Interviewer: What is the target, and where does the binder sit?

Designer: It is a PhnB protein from Actinomycetota. The binder, a nanobody, sits against several strands, a helix and the adjoining loop. All structures are modeled, and the effects on binding are estimates untested by experiment.

Interviewer: The target sequence is: MSIDTTTHVNLRGDARAALEFYRSVFGGDLVAVTYADAHAAQRPEEADQIMWGQVTSPDGFRIMAYDVPSSRPWSRGDSPYFVSVRGADADEVSGYWKRLSADDRSTVVVDLAPSGWAPLYGMVTDPFGVTWVLDVAVTR

The starting nanobody, numbered sequentially rather than by an antibody scheme, is: DVQLQESGGGLVQAGGSLRLSCAASGSIDSMFLIGWWRQAPGKEREFVARIIRSSDIKLADSVKGRFTISIDSAENTLALQMNRLKPEDTAVYYCFAVYNGKYWGQGTQVTVSS

The predicted pose of the binder on its target:
Amino acid sequence: MSIDTTTHVNLRGDARAALEFYRSVFGGDLVAVTYADAHAAQRPEEADQIMWGQVTSPDGFRIMAYDVPSSRPWSRGDSPYFVSVRGADADEVSGYWKRLSADDRSTVVVDLAPSGWAPLYGMVTDPFGVTWVLDVAVTR
Amino acid sequence: DVQLQESGGGLVQAGGSLRLSCAASGSIDSMFLIGWWRQAPGKEREFVARIIRSSDIKLADSVKGRFTISIDSAENTLALQMNRLKPEDTAVYYCFAVYNGKYWGQGTQVTVSS
Repeated sequence: MSIDTTTHVNLRGDARAALEFYRSVFGGDLVAVTYADAHAAQRPEEADQIMWGQVTSPDGFRIMAYDVPSSRPWSRGDSPYFVSVRGADADEVSGYWKRLSADDRSTVVVDLAPSGWAPLYGMVTDPFGVTWVLDVAVTR
Repeated sequence: DVQLQESGGGLVQAGGSLRLSCAASGSIDSMFLIGWWRQAPGKEREFVARIIRSSDIKLADSVKGRFTISIDSAENTLALQMNRLKPEDTAVYYCFAVYNGKYWGQGTQVTVSS
């Protein structure tokens, strides 16, 4: 047996929009389970919020998200991590970059460009507060 | 791509029992959620019971104490044991699962006569 890891984005009401955004960037399948779907809503106004959701692409991308219920404290906070998307194909990586950075609410931290050790490298913070590093793997 | 097939429905007298089964094409233990919803004629589909991540069980208030939900991992089936059935339990019962998508079975009819 092997283990598998994935980023799980914790939001407060924005998880559906985040999952739809990530599907628009990376493609693939989206599943979203509301608190109503699971019969687990604590308040009627939270019934349509996401208890668990996931985007998976055929290219190996996977992300999860959920909405923290109002009964628990939540803050977007500052994260000590980035999510890295590393590919071998510059056109593919550039495509993800363009879709991640096209939203007016995204903040480009480092423009996608050639660097001294990688054919392409860039950093962008998306509308939901997740910071992405995209690069192309160095070939030997 | 998960296929769900319910069985065990039928006609039963009030106070009687039925056991529903749902067979799945994928491993039930791998599913985020699996459970039972029901729909009576002219009504919206309503929650009956579900299990999240094979361990977190919830039943609707109207069936607590009468219905039991369980997974048989060896047979890869979901079960609903229905005891002390009432005419208001009459409905089509649907198996529902969440894995890489949301999947519904075709349903099995339960009819409880007075």

Evaluate F32P. The binder's F32, in CDR1, rests against target M51 and W52.

Designer: Predicted affinity increases, and this candidate becomes the reference. Proline touches target V31 and W52, and the pose shifts. Some contacts go, but binder L33 gains target V33 and D37, and binder R53 gains W52. Removing the bulky ring may let the loop settle better.

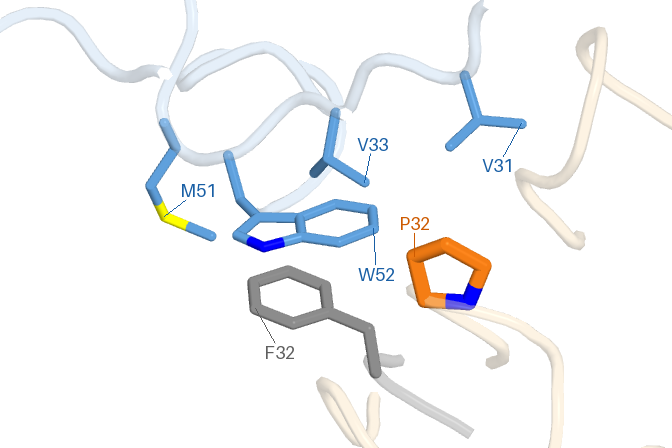
F32P beside target V31, V33, M51 and W52, with the old side chain gray, the new orange and the target's residues blue. In every panel, a dashed line is a polar contact in that particular model; only those that persist from model to model count as bonds in the text.

Interviewer: Would K58M, Y99S and N100T together hurt binding? In CDR2, K58 hydrogen-bonds to target H39's backbone; in CDR3, Y99 and N100 graze the target strand around V31.

Designer: No, they should help, and all three enter the reference. M58 lies against H39, T100 meets target D29, and S99 stays peripheral. The new packing may explain the gain, though no single change can be credited.

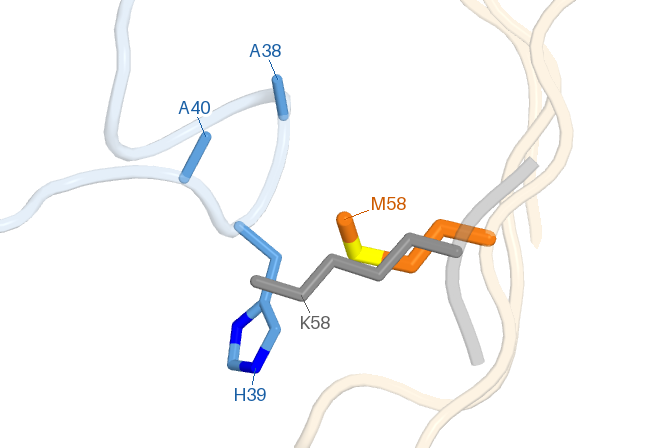
K58M beside target A38, H39 and A40.

Interviewer: True or false: L33R strengthens binding. This CDR1 leucine nestles against target V33, D37 and A38.

Designer: False; predicted binding gets much weaker. No reliable pose emerges. Despite the nearby aspartate, arginine is probably too long and polar for this spot.

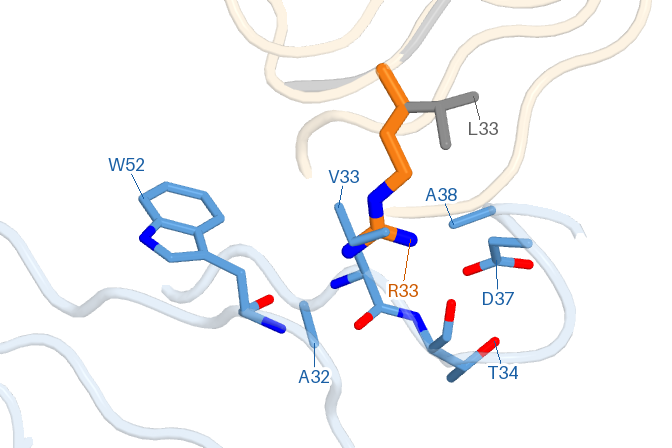
L33R overlaid on the reference pose, near target V33, D37 and A38.

Interviewer: What happens with P32I? The proline contacts target V31 and W52.

Designer: Binding probably deteriorates. Isoleucine keeps both contacts and adds target V33, but binder T100 loses D29. The extra bulk may disturb how the loops sit.

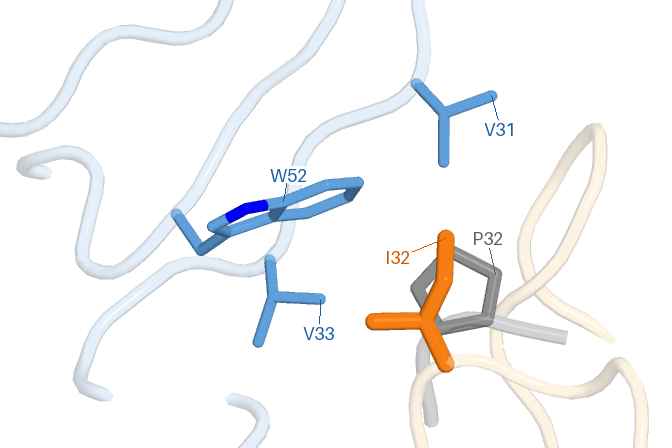
P32I beside target V31, V33 and W52.

Interviewer: Would V98Y give me a better binder? V98, in CDR3, touches target V33 and D37.

Designer: No, a much worse one is predicted. Tyrosine adds target V31 and A32, including a backbone hydrogen bond, but binder L33, F96 and T100 each lose contacts. The ring seems to wedge its neighbors away.

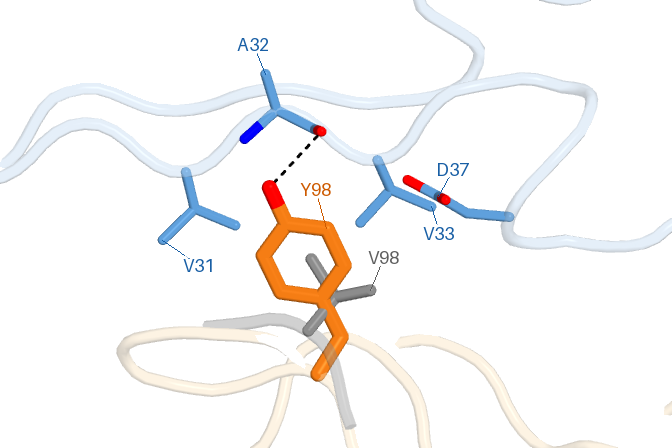
V98Y beside target V31, A32, V33 and D37.

Interviewer: Evaluate L33F, replacing the leucine that meets target V33, D37 and A38.

Designer: Computed affinity falls sharply, with no dependable pose. Hydrophobicity alone apparently isn't enough; the rigid ring probably doesn't fit.

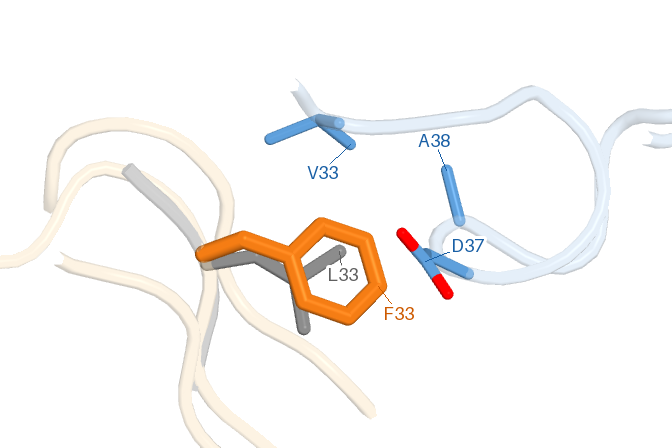
L33F overlaid on the reference pose, near target V33, D37 and A38.

Interviewer: Would S99Q hurt? The serine only brushes target L30, V31 and A32.

Designer: No, the prediction is no real effect, so serine stays. Glutamine merely skims V31 and A32, which suggests this position contributes little.

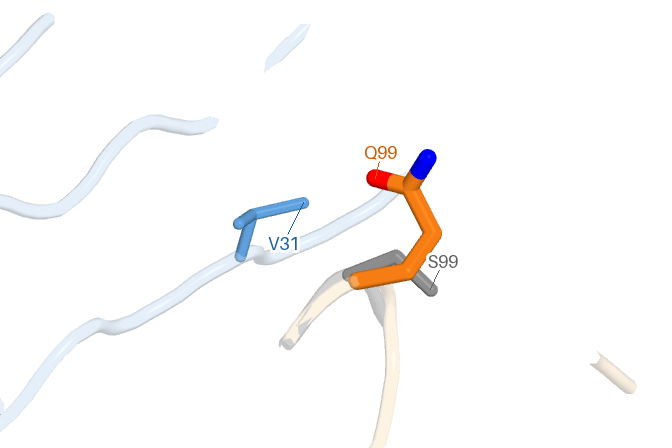
S99Q beside target V31.

Interviewer: True or false: combining P32I, V98Y and T100L strengthens binding. On the target, P32 touches V31 and W52, V98 touches V33 and D37, and T100 touches D29.

Designer: False; modeled binding gets far weaker. I32 and Y98 make the same added contacts as before and L100 keeps D29, but binder L33 loses V33 and D37, and binder F96 loses D37. Crowding is again plausible.

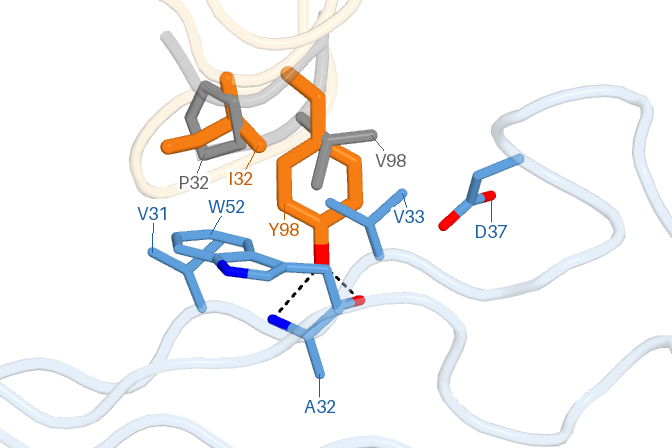
V98Y and P32I beside target V31, A32, V33, D37 and W52.

Interviewer: What happens with F96Y, S99P and K102R, all in CDR3? F96 and K102 lean on target D37, the lysine forming a salt bridge, while S99 grazes the strand.

Designer: Binding is expected to deteriorate. Y96 hydrogen-bonds to D37, P99 hardly reaches the target, and R102 keeps the bridge while bonding to target A32's backbone. However, R102 approaches the positive target R16, and binder T100 loses D29. Those costs may outweigh the new bonds.

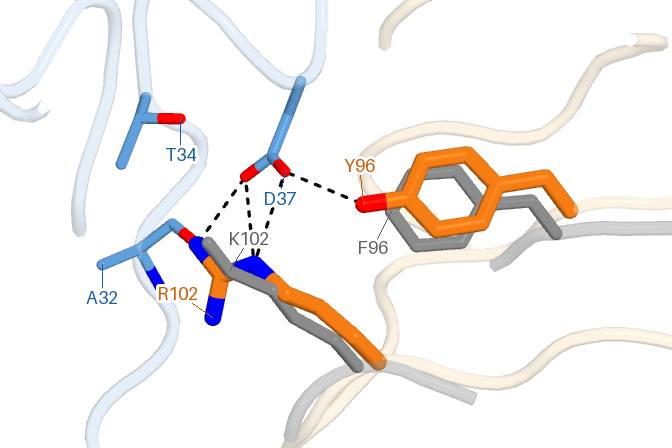
K102R and F96Y beside target A32, T34 and D37.

Interviewer: Would K102I, replacing the lysine paired with target D37, give me a better binder?

Designer: No, it is predicted to be far worse, without a trustworthy pose. Isoleucine cannot form the salt bridge, which is the likely cause.

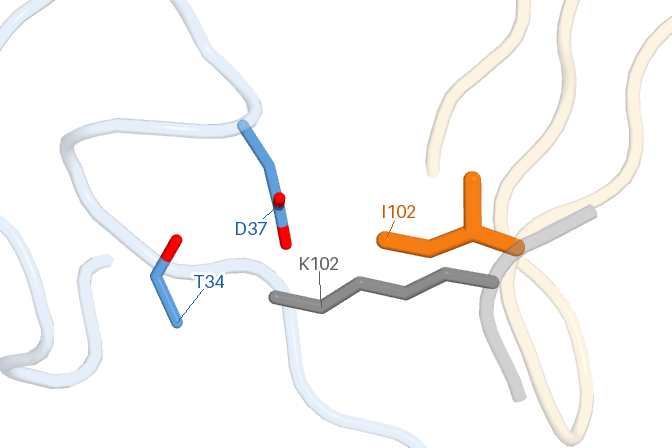
K102I beside target T34 and D37.

Interviewer: Evaluate R53M, V98F and T100Y together. R53, in CDR2, lies against target W52, V98 against V33 and D37, and T100 against D29.

Designer: Predicted affinity drops steeply, and the binder's placement is uncertain. Two new rings may overcrowd CDR3, but their effect can't be separated from losing the arginine.

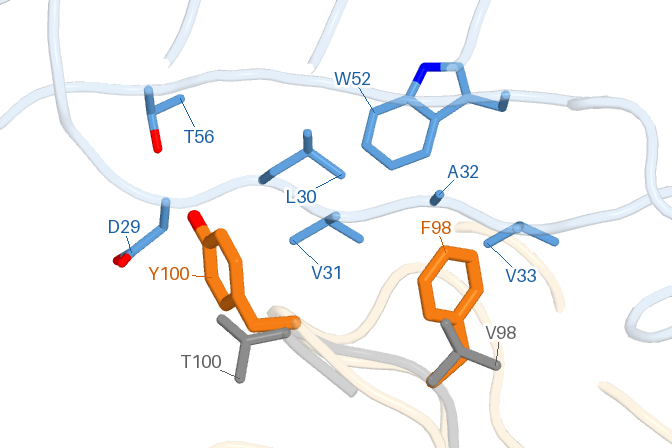
V98F and T100Y overlaid on the reference pose, near target D29, V31, V33 and W52.

Interviewer: Would S99Y hurt, given serine's light contact around target V31?

Designer: No, predicted binding stays level, and the reference stands. Tyrosine does rest on V31, but that contact apparently adds little.

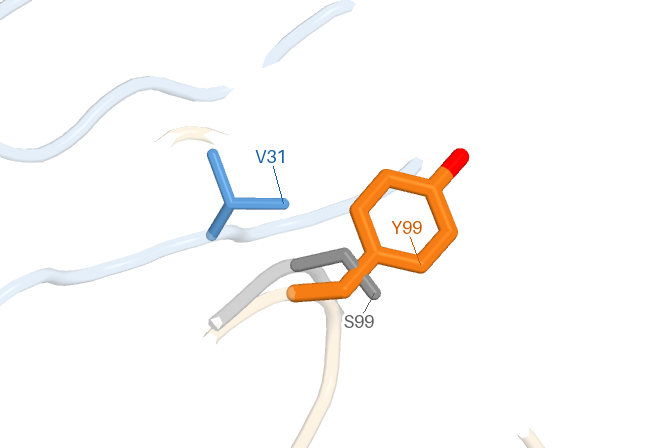
S99Y beside target V31.

Interviewer: True or false: L33W strengthens binding where leucine meets target V33, D37 and A38.

Designer: False; binding is computed to be much weaker, with no convincing pose. Tryptophan is probably too large for the space between strand and helix.

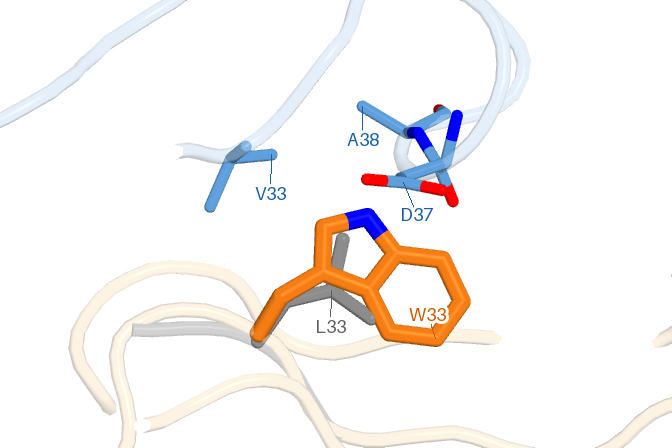
L33W overlaid on the reference pose, near target V33, D37 and A38.

Interviewer: What happens with R50F? This CDR2 arginine hydrogen-bonds to target A38's backbone.

Designer: Predicted binding deteriorates badly, and no clear pose remains. Phenylalanine's side chain cannot donate that bond, which may anchor the binder at the helix end.

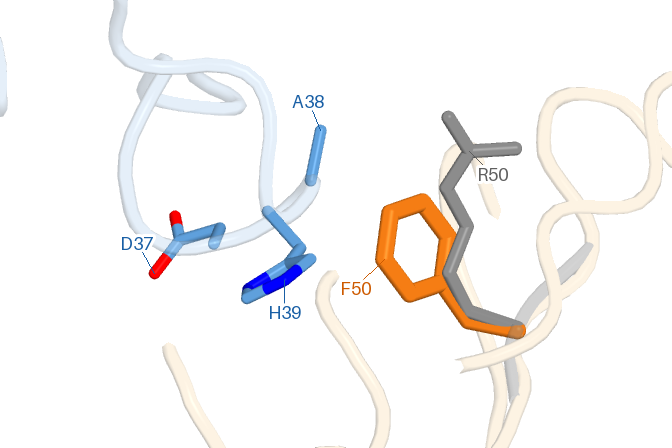
R50F overlaid on the reference pose, near target D37, A38 and H39.

Interviewer: Would L33V, F96I and S99V give me a better binder? L33 contacts target V33, D37 and A38, F96 contacts D37, and S99 brushes the strand.

Designer: No, a far worse one is expected. Binder V33 reaches only target V33, I96 has no stable contact, and V99 grazes V31. Binder I52 gains A38, but P32 loses V31 and T100 loses D29. The smaller side chains at 33 and 96 may leave the helix poorly covered.

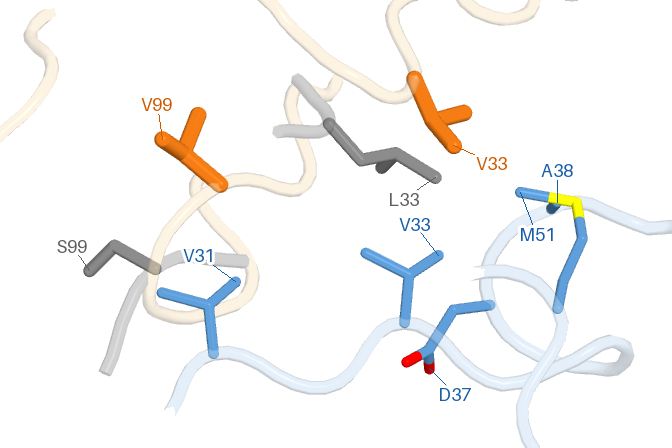
L33V and S99V beside target V31, V33, D37, A38 and M51.

Interviewer: Evaluate P32G, removing the proline that rests on target V31 and W52.

Designer: Predicted affinity increases, making this the reference. Glycine only skims V31, V33 and W52, while binder R53 gains target M64. Since proline also outperforms phenylalanine and isoleucine, less bulk here probably lets neighboring residues fit better.

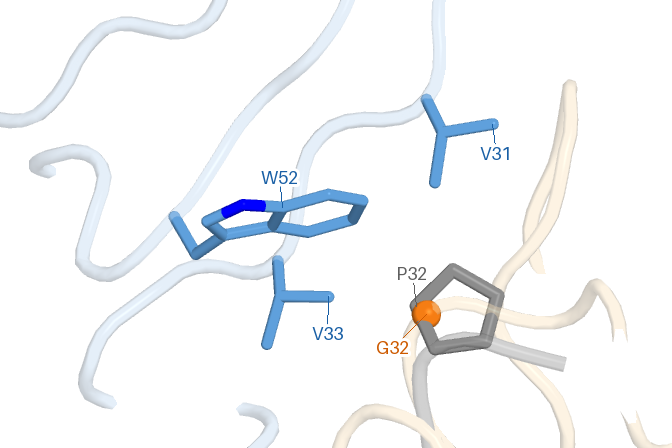
P32G beside target V31, V33 and W52.

Interviewer: Which candidate is best overall?

Designer: The one carrying F32G, K58M, Y99S and N100T, predicted to bind far better than the start, with a confidently modeled interface: DVQLQESGGGLVQAGGSLRLSCAASGSIDSMGLIGWWRQAPGKEREFVARIIRSSDIMLADSVKGRFTISIDSAENTLALQMNRLKPEDTAVYYCFAVSTGKYWGQGTQVTVSS

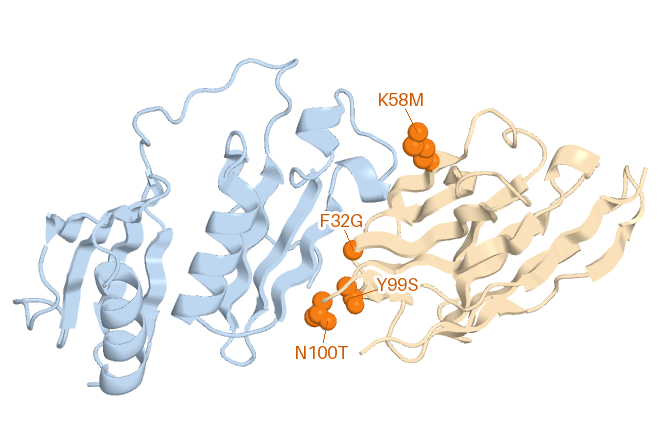
The final complex, with the target pale blue, the binder pale orange and side chains differing from the start as orange spheres.

Interviewer: What does this target want from a binder?

Designer: The predictions favor moderate aliphatic side chains, L33 and V98, against target V33 and D37, with K102 supplying a positive charge for D37 and R50 a hydrogen bond to A38's backbone. Binder position 32 does best with minimal bulk, while 99 accepts serine, glutamine or tyrosine.

The favored design also places F47 and M58 on target H39, I52 on M51, R53 on W52 and M64, F96 on D37 and T100 on D29, though their individual contributions are unresolved.

The predictions argue against bulky residues at 33 or 98 and against hydrophobic replacements for R50 or K102. They also disfavor gaining contacts at one position at the expense of its neighbors' packing.